User: The target is a eukaryotic thioredoxin-like protein 4A homolog: MGGLLIKQLSTEEDRVVVIRFGHDYNPECMKQDDILASIAEKVKNMAVIYVVDITEVPDLNSMYELYDDCPTMFFYRNKHIMVDLGTGNNNKINWALTNKQDMIDIIETVYKGARKGKGLVNSPRDFSPQYKFLKKKKKKKNKKKQKKKIKKIKKKIKNN

The starting design is an 89-residue minibinder: GAAFMVFVSERRVKAHKEHFEKLDAEEGEEFVEAMKFKIRRIDFALKDPDATAEERAESLEARRLVRKLLADLEELLEEKEAEEAAENQ

The predicted pose of the binder on its target:
Amino acid sequence: MGGLLIKQLSTEEDRVVVIRFGHDYNPECMKQDDILASIAEKVKNMAVIYVVDITEVPDLNSMYELYDDCPTMFFYRNKHIMVDLGTGNNNKINWALTNKQDMIDIIETVYKGARKGKGLVNSPRDFSPQYKFLKKKKKKKNKKKQKKKIKKIKKKIKNN
Amino acid sequence: GAAFMVFVSERRVKAHKEHFEKLDAEEGEEFVEAMKFKIRRIDFALKDPDATAEERAESLEARRLVRKLLADLEELLEEKEAEEAAENQ
């Protein structure tokens, strides 16, 4: 499966390949997929979008450290393109964006830079505040889910 | 070529079933809805007039696999709901 994906990446001569890794059932991945699907036609001349569950590509998991919930990466002519988003991780977007235009702007920036032969592009804006805010919100939501599970377990214990 | 593609294999289906088994009934309902959402994304990919015959065939197989998975999960979800109902009596 990883070899088949790599072969498909190499056939795309003129467009950026945008790949969302992670798990299809992950809510953050689903939010990112909504963004990506909604813009696909608008960016079609610059990019093709692939949604790939990491279970399909176990050999790539260790190579790109695809341990984040919702990693999105960019490739051009089978070469990984890094993006400086201000987050300290240039290898991937590791959260679900909240704005369609932000994703379009990033794809356009990657496209223009990659066509000039760049392996690293600078984001059109600093995404660190958005990233930090959304990580805090996700952590709070996960704590709420964990507390809810603990309550269910305690209820089972009482009913036994 | 296509603008948007969703990849699905039998290995993914097995992994999704294994994950589903760990979920409670409420989480299971959310997972089932996620699979329905995924089918809508595959249907979106199937409407792309620029998809090649190979890309379309891959999307059709992906849809077949997820539909089969969804049917299996709906049956398993009924079992989870029955187990929780018995525990609450």
């Amino acid at each position: 499966m990883g070899g088949l994906l790599i072969k498909q990446l190499s056939t795309e001569e003129d467009r950026v390949v945008v790949i969302r890794f992670g798990h299809d059932y992950n809510p953050e991945c689903m939010k990112q997929d909504d963004i990506l699907a909604s813009i696909a036609e608008k960016v079609k001349n610059m990019a093709v979008i692939y949604v790939v569950d990491i279970t399909e590509v176990p050999d790539l998991n260790s190579m790109y450290e695809l341990y984040d919930d919702c990693p999105t990466m960019f490739f051009y002519r089978n070469k990984h393109i890094m993006v400086d988003l201000g987050t300290g991780n240039n290898n991937k977007i590791n959260w679900a964006l909240t704005n369609k235009q932000d994703m379009i702007d990033i794809i356009e920036t990657v496209y223009k830079g990659a066509r000039k032969g760049k392996g690293l592009v600078n984001s059109p804006r600093d995404f660190s505040p958005q990233y930090k805010f959304l990580k805090k919100k996700k952590k709070k939501k996960n704590k709420k889910k964990q507390k809810k599970k603990i309550k269910k377990i305690k209820k089972k214990i009482k009913n036994n | 070529g296509a603008a948007f593609m969703v990849f699905v294999s039998e290995r993914r289906v097995k992994a999704h079933k294994e994950h589903f088994e760990k979920l409670d009934a409420e989480e299971g309902e959310e997972f089932v809805e996620a699979m329905k959402f995924k089918i809508r994304r595959i249907d979106f990919a199937l409407k792309d007039p620029d998809a090649t015959a190979e890309e379309r065939a891959e999307s059709l197989e992906a849809r077949r696999l997820v539909r089969k998975l969804l049917a299996d999960l709906e049956e398993l979800l009924e079992e989870k709901e029955a187990e929780e109902a018995a525990e609450n009596q």

How does it sit on the target?

Reply: The binder's strand pairs with the target's strand at I49 and V51. Its first helix lies against target Y25, T55 and E56, and its second runs past target Y25, M30, D34 and A37. Several acidic binder residues form salt bridges with the target's lysine-rich C-terminal helix. All structures and changes in binding described here are computed, not measured.

User: What does R11K do in the first trial?

Reply: Predicted binding is about the same, so R11 stays. In the first helix, this arginine only grazes target M1, T55, E56 and P58, and lysine grazes just T55 and P58. Contacts with target K44 disappear elsewhere, at no evident cost.

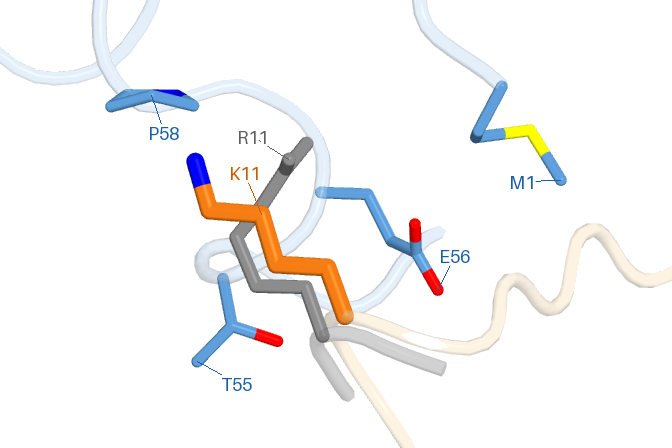
R11K, with the old side chain gray, the new one orange, and target M1, T55, E56 and P58 blue. The close-ups each come from a single predicted structure, whose polar contacts are dashed; only those that persist from model to model count as bonds in the text.

User: What about A15L?

Reply: It leaves predicted binding essentially unchanged and is not kept. Alanine and leucine both rest against target T55 from the first helix, and the extra bulk finds no new partner.

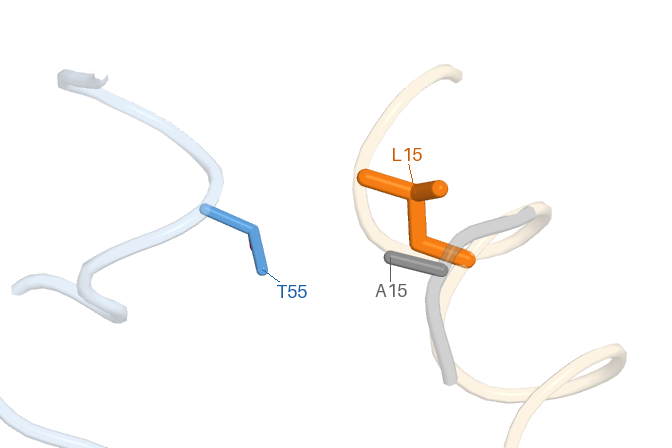
A15L beside target T55.

User: And A15S?

Reply: Again, predicted binding holds level. Serine touches target T55 as alanine does, with no hydrogen bond seen for its hydroxyl. The starting design remains the best design so far.

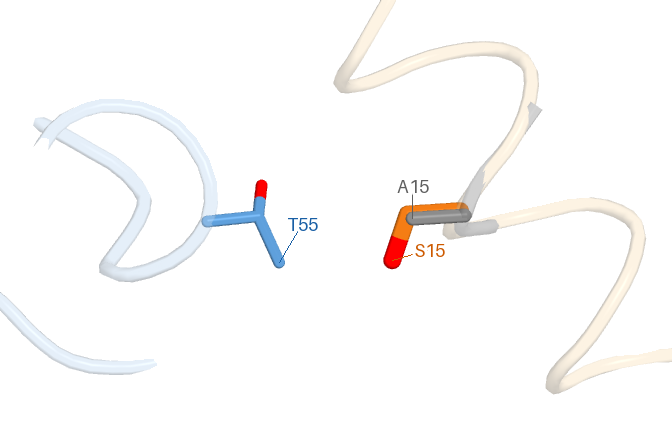
A15S beside target T55.

User: What happens with F4Y?

Reply: Predicted binding is stronger, and Y4 is carried forward. Either ring reaches from the binder's strand into a hydrophobic patch of target L36, A37, A40, I49 and V51. Elsewhere, binder K38 gains a salt bridge with target D33 but also approaches the like charge of target R20. These contacts do not clearly explain the gain.

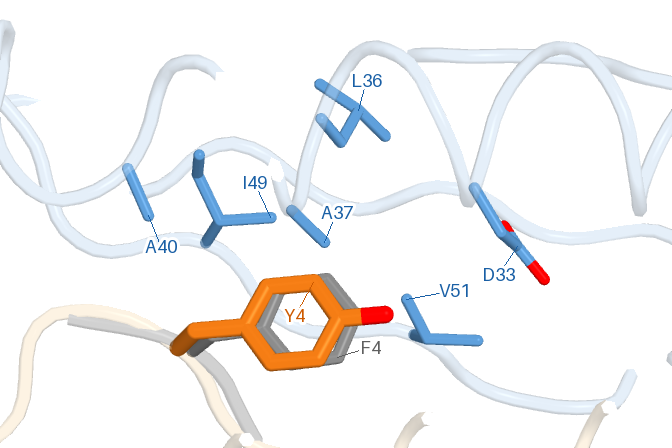
F4Y among target D33, L36, A37, A40, I49 and V51.

User: How does F7I fare?

Reply: This edit makes predicted binding stronger and joins the best design so far. Phenylalanine lies against target G2, V52 and E56, whereas isoleucine meets L9, Y50 and V52, keeping the backbone hydrogen bond to target V51. Branched at its beta carbon, isoleucine suits a strand, and its more hydrophobic set of partners may account for the gain.

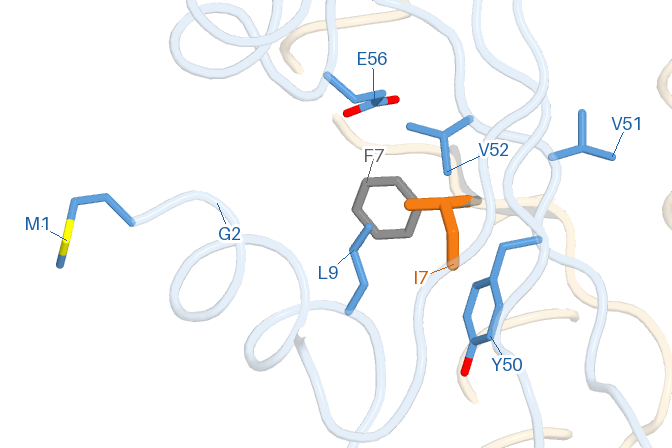
F7I with target G2, L9, Y50, V51, V52 and E56.

User: What does F31L do?

Reply: Predicted binding is much weaker, so F31 stays. Both side chains contact target Y25 from the second helix, while binder H16 loses its contact with target D53 after the edit. Short, forked leucine may cover the tyrosine ring less well, though the contacts alone do not explain so large a drop.

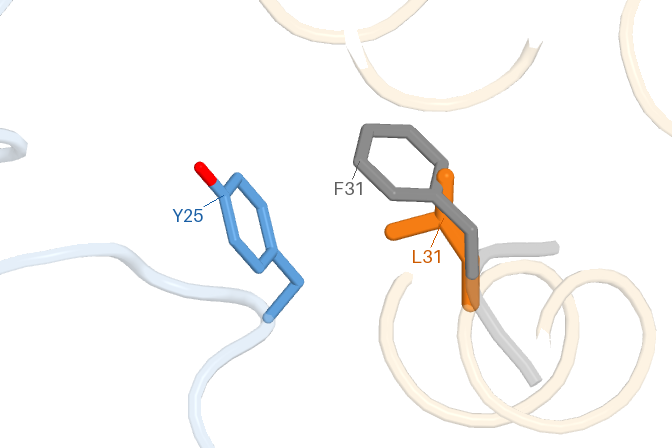
F31L beside target Y25.

User: And R12T?

Reply: The result is stronger predicted binding, and T12 is kept alongside Y4 and I7. In the first helix, arginine touches target D24, D53 and E56, with a salt bridge to D24. Threonine gives up that bridge, still touches D53 and E56, and hydrogen-bonds to target T55 and E56. Binder I7 also gains contact with target E56. Hydrogen bonds from a compact side chain may be worth more here than a flexible arginine's charge pair.

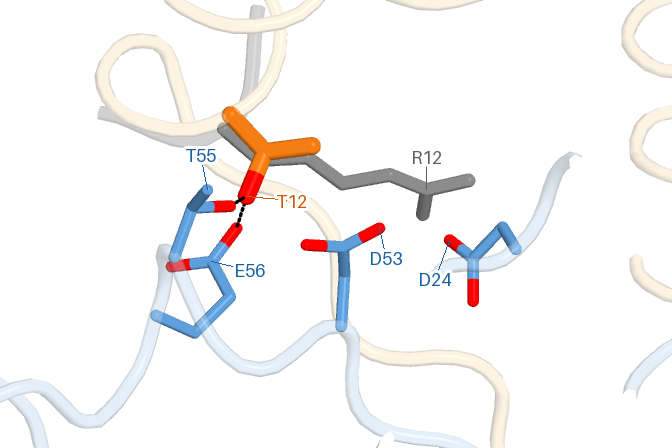
R12T with target D24, D53, T55 and E56.

User: What about F31M?

Reply: Predicted binding barely moves, and F31 is retained. Methionine keeps the contact with target Y25, which binder M35 now touches too, and binder E54 reaches target L4 and K7. An aromatic ring thus seems dispensable: a long, flexible chain may fit against Y25 in a way leucine cannot.

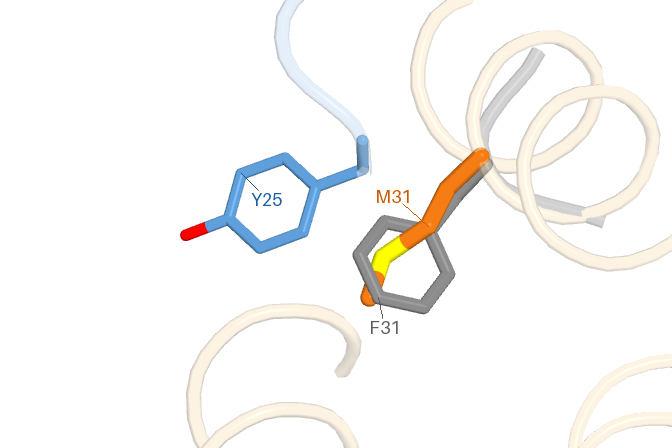
F31M beside target Y25.

User: How does E30D compare?

Reply: There is no appreciable change in predicted binding, so E30 stays. Glutamate in the second helix forms a salt bridge with target K145, while the shorter aspartate has no lasting partner. That bridge appears to contribute little.

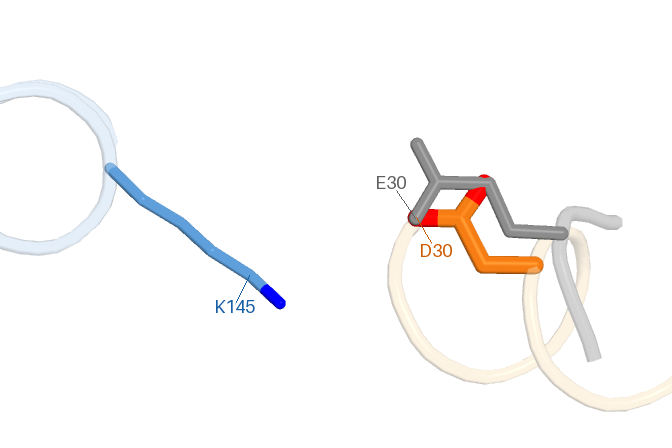
E30D with target K145.

User: What happens with Y4F?

Reply: Predicted binding is about the same, and Y4 remains. Both rings contact target L36, A37, A40, I49 and V51. The earlier advantage of tyrosine does not show with I7 and T12 present, so the hydroxyl cannot be called essential.

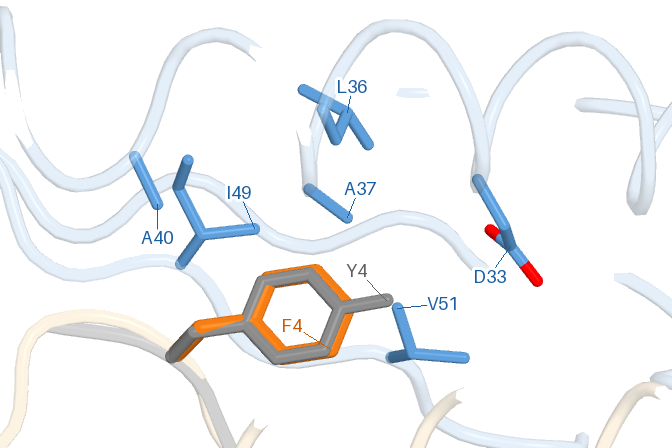
Y4F among target D33, L36, A37, A40, I49 and V51.

User: What does R11K do on the best design so far?

Reply: It makes no real difference to predicted binding and is set aside. Here arginine hydrogen-bonds to the backbone of target M1 and rests on target T55 and E56. Lysine only brushes target T55, E56 and P58, while binder E58 gains contact with target L4.

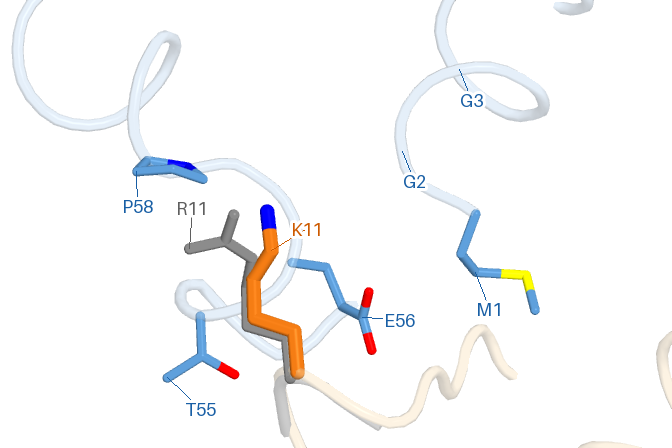
R11K with target M1, T55, E56 and P58.

User: And F37T?

Reply: Predicted binding holds steady, and F37 stays. From the second helix, phenylalanine spans target M30, D33 and D34, but threonine reaches only M30. Binder Y4 also loses touch with target L36. The contacts do not explain why these losses are tolerated.

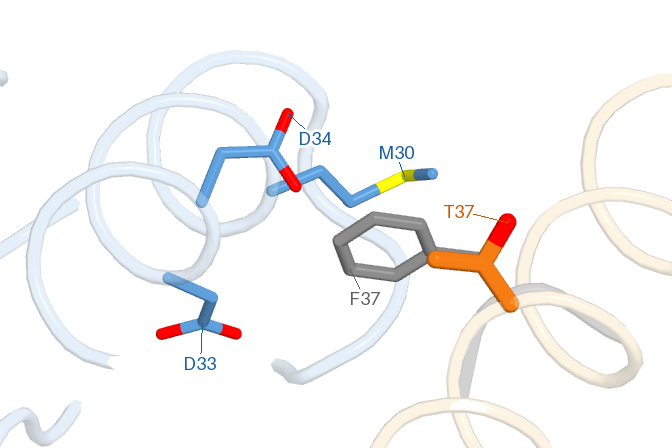
F37T with target M30, D33 and D34.

User: How does F44Y fare?

Reply: Predicted binding is neither stronger nor weaker, so the edit is dropped. Both rings lie on target A37 from the second helix. Tyrosine adds a hydrogen bond to that residue's backbone, and binder E54 and E58 reach target K7 and L4, respectively. The new hydrogen bond may merely replace one with water.

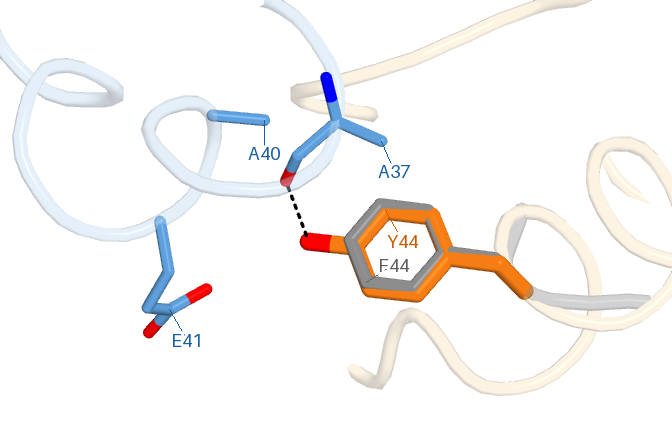
F44Y with target A37, A40 and E41.

User: What about R11A?

Reply: The trial leaves predicted binding much as it was, and R11 stays. Alanine loses arginine's contacts with target M1, T55 and E56, while binder E54 and E55 meet target L4 and E54 pairs with target K7. Either the arginine adds little or those contacts compensate.

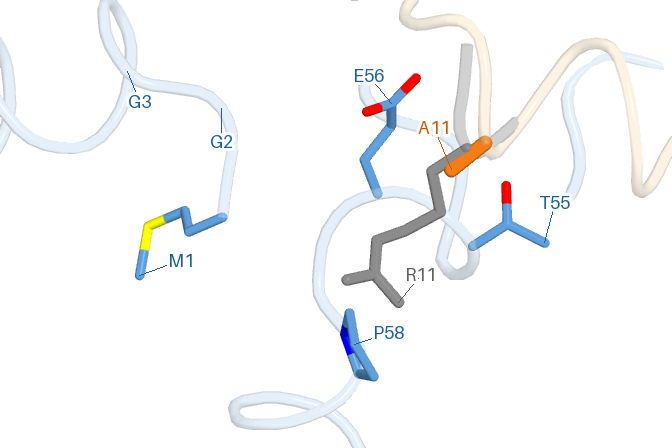
R11A with target M1, T55, E56 and P58.

User: What does S9H do?

Reply: Predicted binding is comparable, so S9 is retained. In the loop after the binder's strand, both residues hydrogen-bond to target E56 through backbone and side chain. Histidine also touches target M1 and bonds to its backbone, and contacts with target L4 and K7 appear elsewhere, all without evident benefit.

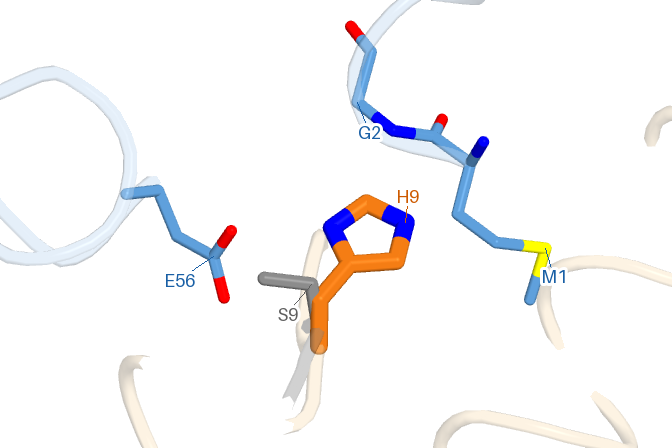
S9H with target M1, G2 and E56.

User: And F37H?

Reply: Little changes in predicted binding, and F37 stays. Histidine keeps the contacts with target M30 and D34 and adds a hydrogen bond to D34. It loses target D33, which binder R41 now touches. This partly acidic surface seems to accept polar and nonpolar side chains alike.

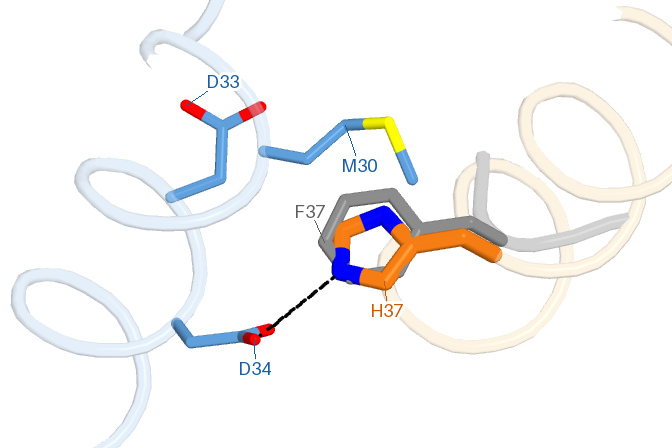
F37H with target M30, D33 and D34.

User: What happens with D24E in the binder?

Reply: Predicted binding stays level, and the edit is not kept. The loop aspartate pairs with target K152, whereas glutamate finds no stable partner. The salt bridge from binder R41 to target D34 also goes, suggesting that neither pair is decisive.

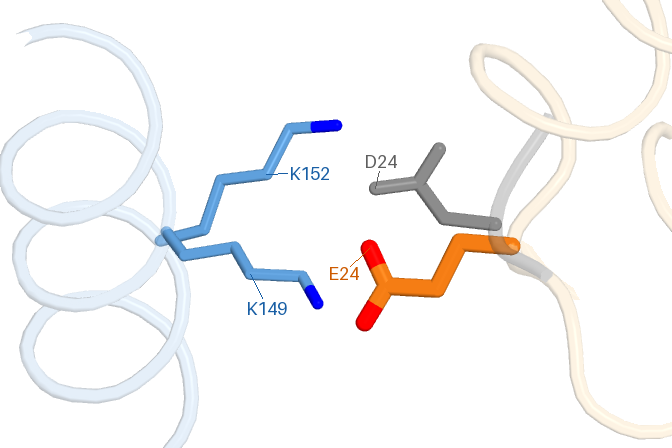
Binder D24E with target K149 and K152.

User: How does A15G compare?

Reply: It gives about the same predicted binding, so A15 stays. Without alanine's methyl group, glycine only skims target T55. With leucine and serine also tolerated, this contact appears to matter little.

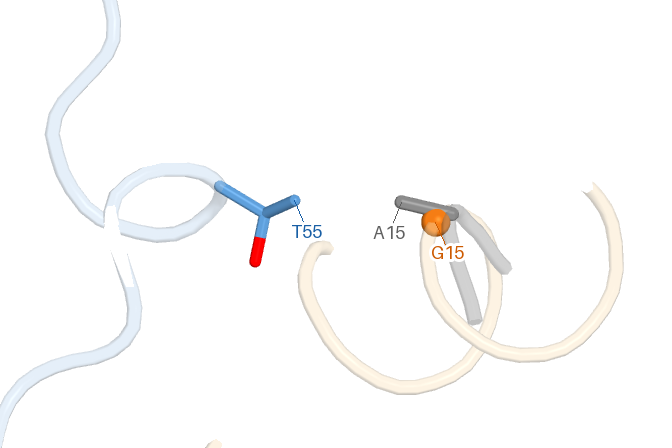
A15G beside target T55.

User: Which design is best overall?

Reply: The design carrying F4Y/F7I/R12T, whose predicted binding is much stronger than the start's and whose interface is modelled with confidence: GAAYMVIVSERTVKAHKEHFEKLDAEEGEEFVEAMKFKIRRIDFALKDPDATAEERAESLEARRLVRKLLADLEELLEEKEAEEAAENQ

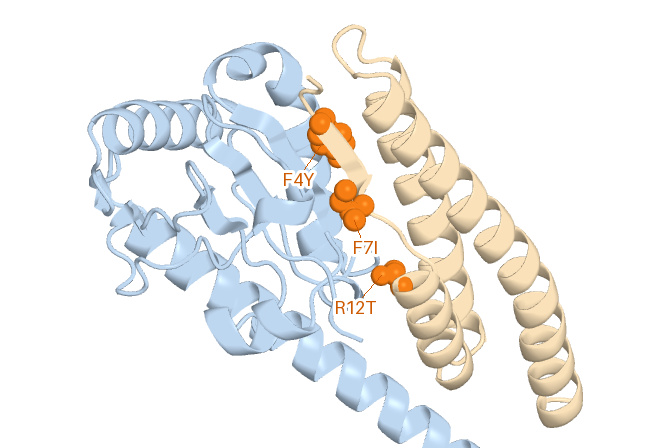
The final complex, with the target pale blue, the binder pale orange, and the side chains from F4Y/F7I/R12T as orange spheres.

User: What does this target want from a binder?

Reply: The predictions favor a binder strand paired with target I49 and V51, with an aromatic ring at position 4 in the neighboring hydrophobic patch and isoleucine at 7 against target L9, Y50 and V52. Tyrosine at 4 matches or exceeds phenylalanine, depending on the background. At binder position 12 they favor threonine, hydrogen-bonded to target T55 and E56, over arginine. At binder position 31, phenylalanine or methionine suits target Y25, and leucine is the residue to avoid.

Binder positions 9, 11, 15, 24, 30, 37 and 44 tolerate the edits tried. There, an added hydrogen bond or a lost salt bridge leaves predicted binding about the same, so the fit along the strand and around target Y25, T55 and E56 appears to count for more.